Engineer: An aspartate sits on one of the target's helices, beside a hydrophobic patch that runs to an exposed strand. The target is a ubiquitin-like domain-containing protein from Roseburia, possibly just one domain of it.

Its sequence is: MEEKVVVEFINDMKQTHVDLEIPLEITANDLVLALNEAYGLGMDTDNIFSCYLVAENPIAFLRGNKTLKEFGIRNGSYIIYRRA

The starting 94-residue minibinder is: DKLIEEFRKALKKIAEILSRFLKKNGGKFKRRVIVLPRFPAPESKEELKKLLEILEKFKEELEKEFPNIKIYFIIIFEENGGFYIVAIFTEKEQ

The two are predicted to dock like this:
């Protein structure tokens, strides 16, 4: 069974919130690509290892090939898009 | 049950897109993200549960058909109760 959590995605640029159900087995890069595609965030994904999202609970920069589980993402985490 | 039927149709279309993509690229596959159209809010908790069960079964079936592919779903819940699904397809690392 795949481990999943519910987190809040905050687009700080638009001041909008949504709840996400996400699988913990995906990587930070997977999440960046998915949210960028879903919301047209305008990230330069040709340079994916320089793209990130901010996490809270715990505090982390979500980038690279580590899984969300490895970052400690859990139910009630925040995932935040901010201008870099 | 219109929502359930629309949901099944959307998932079937994902399978067709993936199949065509793999045939054109000789089975090579790095990563692809597909965003499904927005669905209206489920009418009940029971309907939501059924949608989630359908999604899990679809993942299992598709991974059996394409054993070199990992499939993940992100579900986005909007404040009005509607939702989106983002499908992530990645090639398994050997």
């Amino acid at each position: 069974m795949e481990e999943k959590v519910v987190v809040e995605f905050i687009n700080d640029m638009k001041q909008t919130h949504v709840d996400l159900e996400i699988p913990l087995e995906i990587t930070a890069n997977d999440l960046v690509l998915a949210l960028n595609e879903a919301y047209g965030l305008g990230m330069d994904t040709d340079n994916i290892f320089s793209c990130y999202l901010v996490a809270e609970n715990p505090i982390a920069f979500l980038r690279g090939n580590k899984t969300l589980k490895e970052f400690g993402i859990r139910n009630g985490s925040y995932i935040i898009y901010r201008r870099a | 049950d219109k929502l359930i039927e629309e949901f099944r149709k959307a998932l079937k279309k994902i399978a067709e897109i993936l199949s065509r993509f793999l045939k054109k690229n000789g089975g090579k596959f790095k990563r692809r993200v597909i965003v499904l159209p927005r669905f209206p809010a489920p009418e009940s908790k029971e309907e939501l549960k059924k949608l989630l069960e359908i999604l899990e079964k679809f993942k299992e079936e598709l991974e059996k058909e394409f054993p070199n592919i990992k499939i993940y779903f992100i579900i986005i819940f909007e404040e009005n109760g509607g939702f989106y699904i983002v499908a992530i397809f990645t090639e398994k690392e050997q």

How do they meet?

Analyst: The binder's second strand pairs with target Asp19 and Glu21 through backbone hydrogen bonds, while its first and third strands cover the helix bearing that aspartate, Asp30. All structures and outcomes here are model predictions, untested by experiment.

Engineer: I need a binder at least as good as the start. Does V33I/N68K clear that bar?

Analyst: Yes, it is predicted to surpass it and becomes the current lead. On the binder's first strand, Ile33 rests against target Leu33, Ala34 and Glu37, as valine did, while loop position 68 makes no lasting contact either way. The extra carbon may fill the patch better, but neither replacement is isolated.

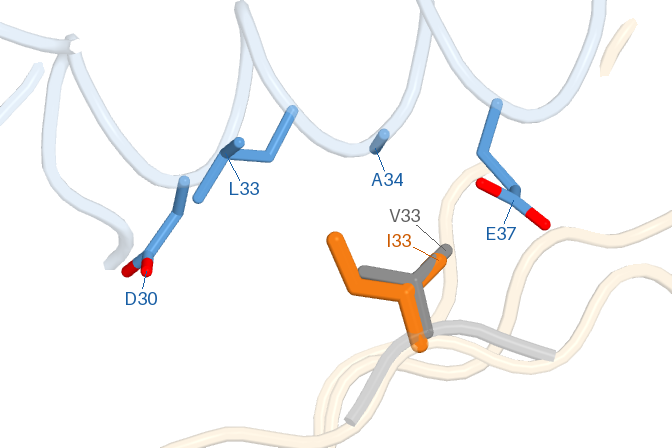
V33I near target Asp30, Leu33, Ala34 and Glu37, with the old side chain gray, the new one orange and target residues blue. Only one of the repeated predictions is pictured each time, with dashes for its possible hydrogen bonds; the discussion ignores those that don't recur across predictions.

Engineer: Rate I33M/I75A: helps, hurts, or neutral?

Analyst: It hurts predicted binding badly. Binder Met33 trades target Glu37 for Asp30, and Ala75, on the second strand, keeps its backbone bond to target Glu21 but loses the packing there. Binder Arg31 and Ile88 also leave target Leu33 and Ala34, respectively. Either replacement could be responsible.

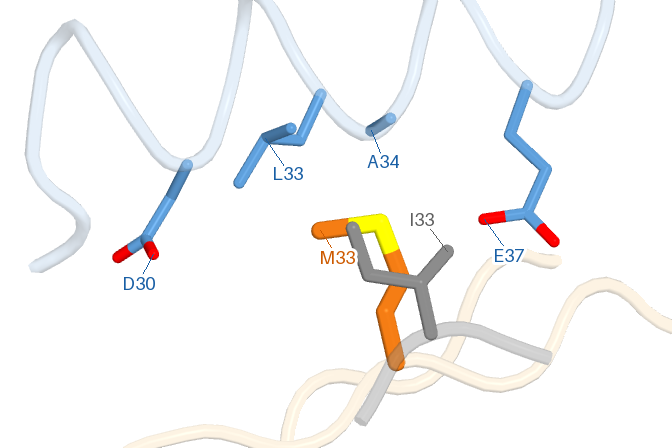
I33M near target Asp30, Leu33, Ala34 and Glu37.

Engineer: With I33H, does the binder become less sticky toward the target?

Analyst: Yes, less sticky in the model. Binder His33 hydrogen-bonds to the target's Asp30 backbone but gives up Glu37, and binder Arg31 and Ile88 lose the same packing as before. A polar ring seems to suit this patch less than a branched hydrocarbon.

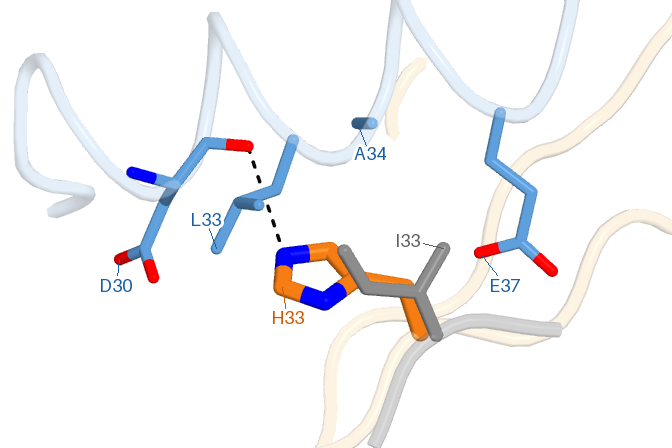
I33H near target Asp30, Leu33, Ala34 and Glu37.

Engineer: True or false: R31Q/E78V would cost the binder some of its binding.

Analyst: True, the predicted loss is large. On the first strand, binder Arg31's salt bridge to target Asp30 becomes a hydrogen bond from glutamine, and its packing on Leu33 disappears. Binder Ile88 loses Asp30 too, while Val78 merely grazes target Val18. The missing charge is a plausible cause, though not isolated.

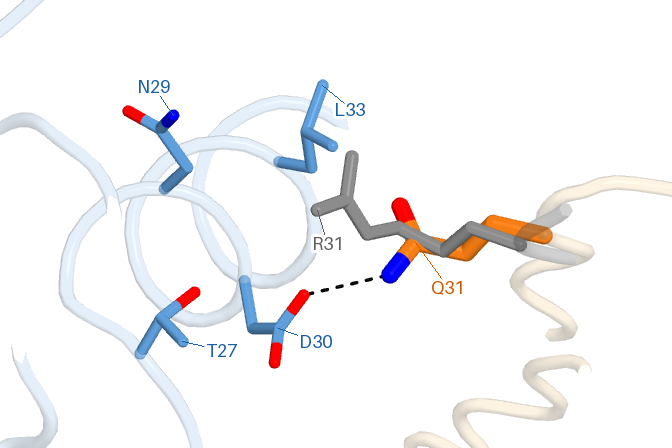
R31Q near target Thr27, Asn29, Asp30 and Leu33.

Engineer: Might F73M/F77L be expected to bind more poorly?

Analyst: Yes, much poorer binding is expected. Both lie on the binder's second strand. Position 73 still brushes target Glu21 and Pro23, and Leu77 keeps its backbone bond and packing with Asp19. Elsewhere, binder Lys59 gains a salt bridge to target Glu2, Tyr72 leaves Glu2, and Ile74 reaches target Leu20. These shifts don't explain the drop.

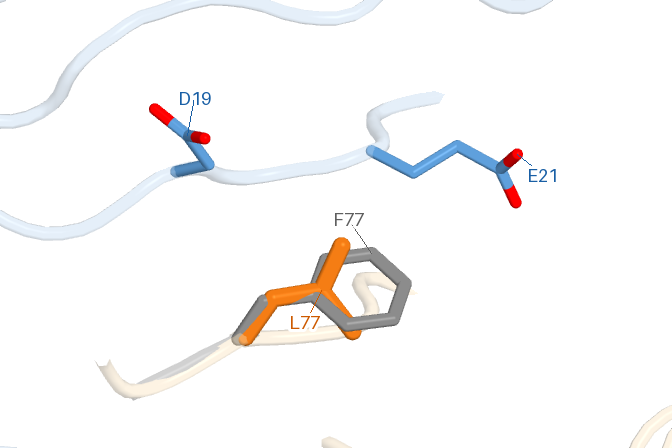
F77L near target Asp19 and Glu21.

Engineer: Is T90K worse at binding than the current lead?

Analyst: No, it is predicted to be better and is carried forward. On the binder's third strand, threonine hardly reached target Asp30. Lysine lies against it and forms a salt bridge, which apparently outweighs binder Ile88 losing that contact.

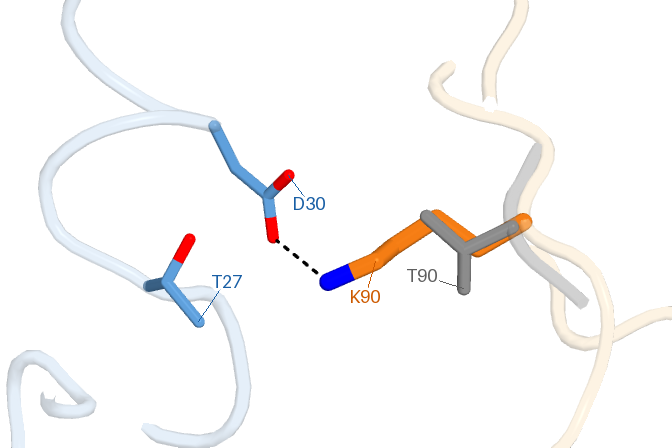
T90K near target Thr27 and Asp30.

Engineer: Does E46K at least equal the current lead?

Analyst: Yes, it roughly matches it in the predictions, so the lead stays. Neither side chain at this position on the binder's second helix has a lasting target contact.

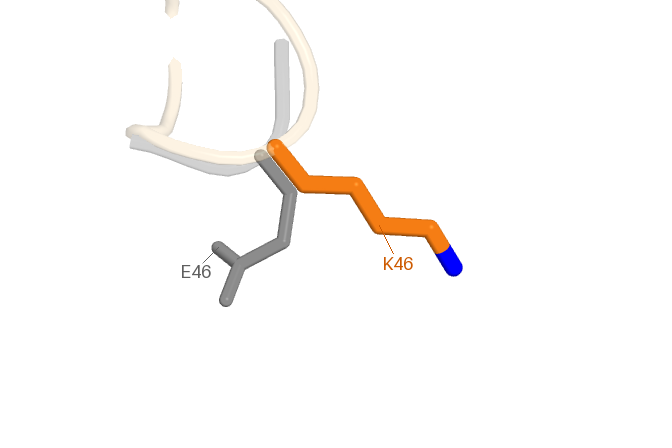
E46K, with no target residue close enough to draw.

Engineer: How does K30E/E79P rate?

Analyst: Neutral for predicted binding, and it is not kept. Both are in binder loops. Position 30 stays clear of the target, and Pro79 only skims target His17 and Val18, where glutamate skimmed His17.

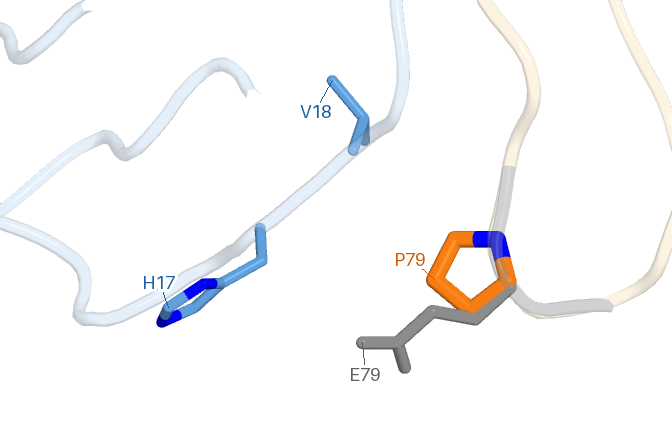
E79P near target His17 and Val18.

Engineer: Does F73L/F77N make the binder less sticky?

Analyst: Yes, its modelled grip weakens. Binder Asn77 keeps the backbone bond to target Asp19 but no longer packs against it. Leu73 remains marginal, now also grazing target Lys4, and binder Lys59 again pairs with target Glu2. The phenylalanines may support the strand, but their contributions can't be separated.

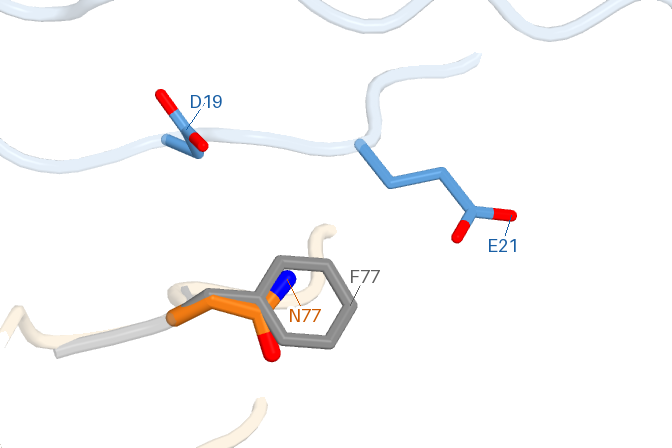
F77N near target Asp19 and Glu21.

Engineer: True or false: F73Y/K90R gives up some binding.

Analyst: True, according to the model. Binder Arg90 keeps lysine's packing and salt bridge with target Asp30, and Tyr73 adds only a faint touch on target Ile22. The contacts don't reveal which replacement is costly, or why.

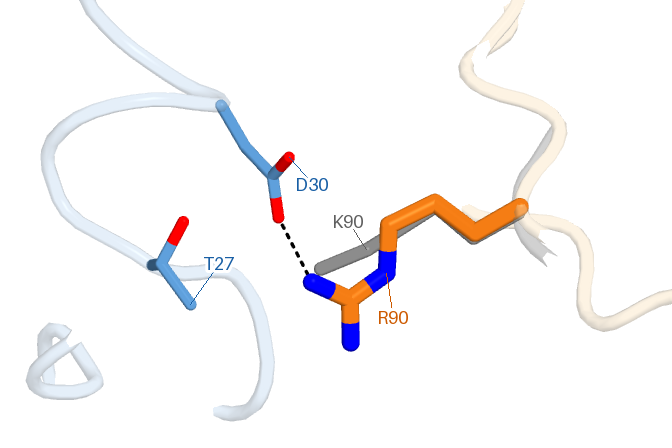
K90R near target Thr27 and Asp30.

Engineer: Should I expect poorer binding from I34V/Y84F?

Analyst: No, it is expected to bind better and becomes the current lead. On the third strand, binder Tyr84 only brushed target Ala38 and Tyr39, whereas phenylalanine settles against both. Binder Glu79 also gains a hydrogen bond to target His17. Shedding the hydroxyl may suit this hydrophobic corner, though position 34, off the interface before and after, could contribute indirectly.

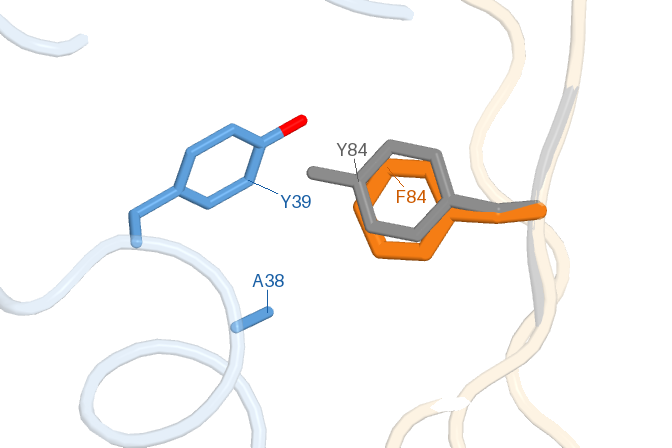
Y84F near target Ala38 and Tyr39.

Engineer: Is I85V a worse binder than the current lead?

Analyst: No, it is computed to be about equivalent, and the lead stands. Neither isoleucine nor valine at this third-strand binder position engages the target.

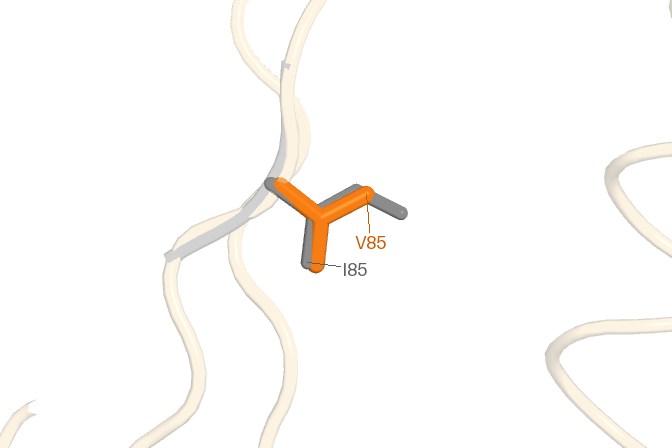
I85V, with no target residue near enough to show.

Engineer: I need to at least match the current lead. Does E43K/I85V manage that?

Analyst: Yes, it draws level in the predictions, without displacing it. Binder loop position 43, like 85, has no lasting target contact before or after, so the reversed charge has no evident partner.

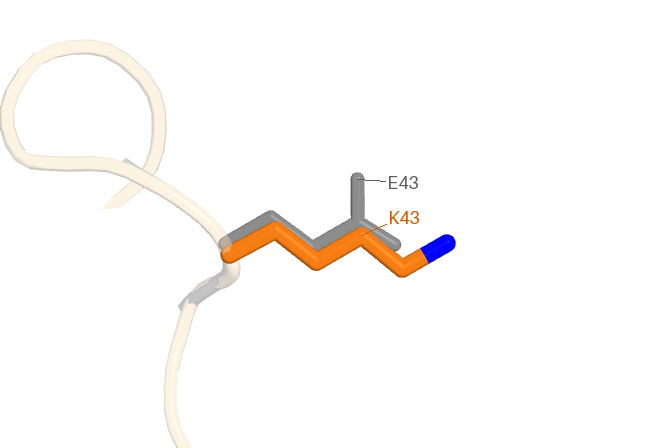
E43K, with no target residue within drawing range.

Engineer: Does V35Y help, hurt, or do neither?

Analyst: It hurts predicted binding. On the first strand, binder Val35 rests on target Glu37 and Ala38, but tyrosine keeps only Glu37. The ring is probably too bulky to sit close to the helix.

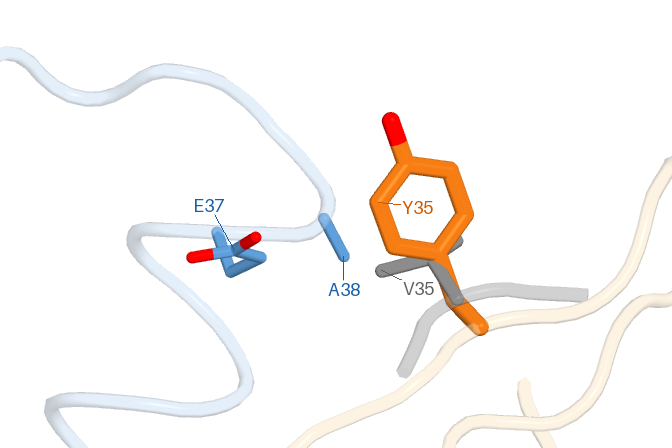
V35Y near target Glu37 and Ala38.

Engineer: Is the binder less sticky with R20Q/R32A?

Analyst: No, about equally sticky in the model, and the lead is unchanged. These binder positions, on the first helix and first strand, don't engage the target with or without their arginines.

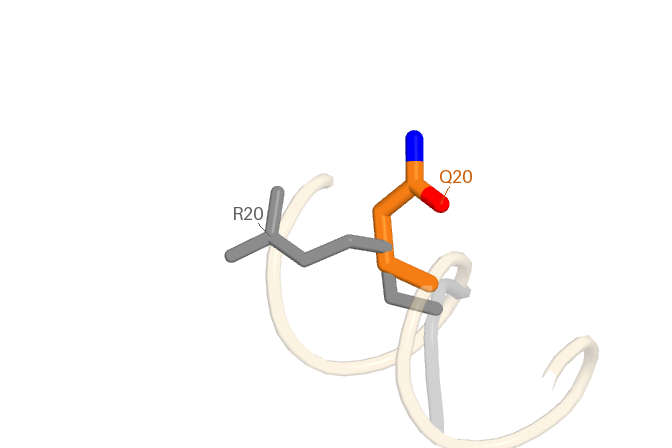
R20Q, with no target residue close enough to draw.

Engineer: True or false: E5R/E79P would cost some binding.

Analyst: False, predicted binding is about the same, and the lead stays. Position 5, on the binder's first helix, stays off the interface. Pro79 swaps glutamate's hydrogen bond to target His17 for light touches on His17 and Val18, suggesting that bond is dispensable.

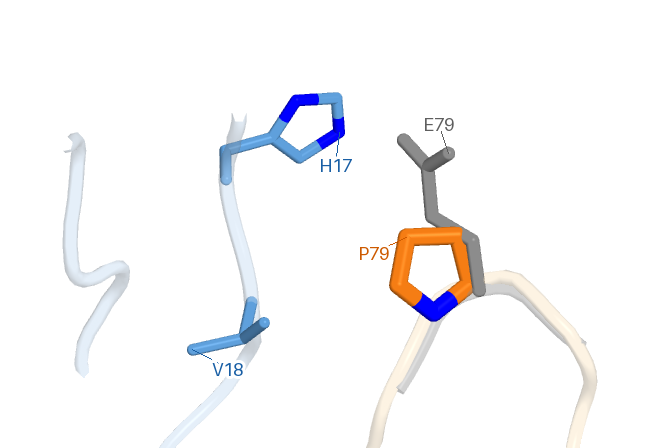
E79P near target His17 and Val18.

Engineer: Which design is best overall?

Analyst: The one carrying V33I/I34V/N68K/Y84F/T90K. It is predicted to bind far better than the start, with a confidently modelled interface.

Its sequence is: DKLIEEFRKALKKIAEILSRFLKKNGGKFKRRIVVLPRFPAPESKEELKKLLEILEKFKEELEKEFPKIKIYFIIIFEENGGFFIVAIFKEKEQ

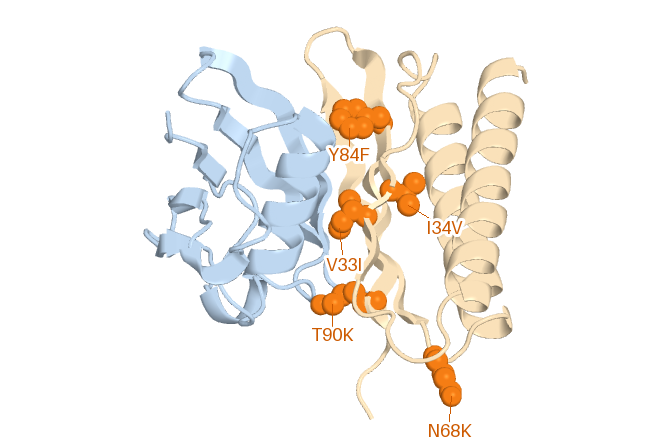
The final complex, with the target pale blue, the binder pale orange and side chains that differ from the start as orange spheres.

Engineer: What does this target want from a binder?

Analyst: The predictions favor long, positive side chains at target Asp30, here binder Arg31 and Lys90. Along that helix they favor compact, branched hydrophobics at binder 33 and 35, with phenylalanine at 84 against target Ala38 and Tyr39.

Binder Ile75 and Phe77 pair with the target's strand. Binder Tyr72, Ile74, Ile76, Val86 and Ile88 cover the adjoining surface, and Glu56 forms a salt bridge with target Lys4, though none of these six is varied.

The predictions disfavor histidine at binder 33 and tyrosine at 35. Less certainly, since the replacements come in pairs, they argue against methionine at 33, glutamine at 31, alanine at 75, arginine at 90, and replacing Phe73 or Phe77. Charge changes away from the interface generally make little predicted difference.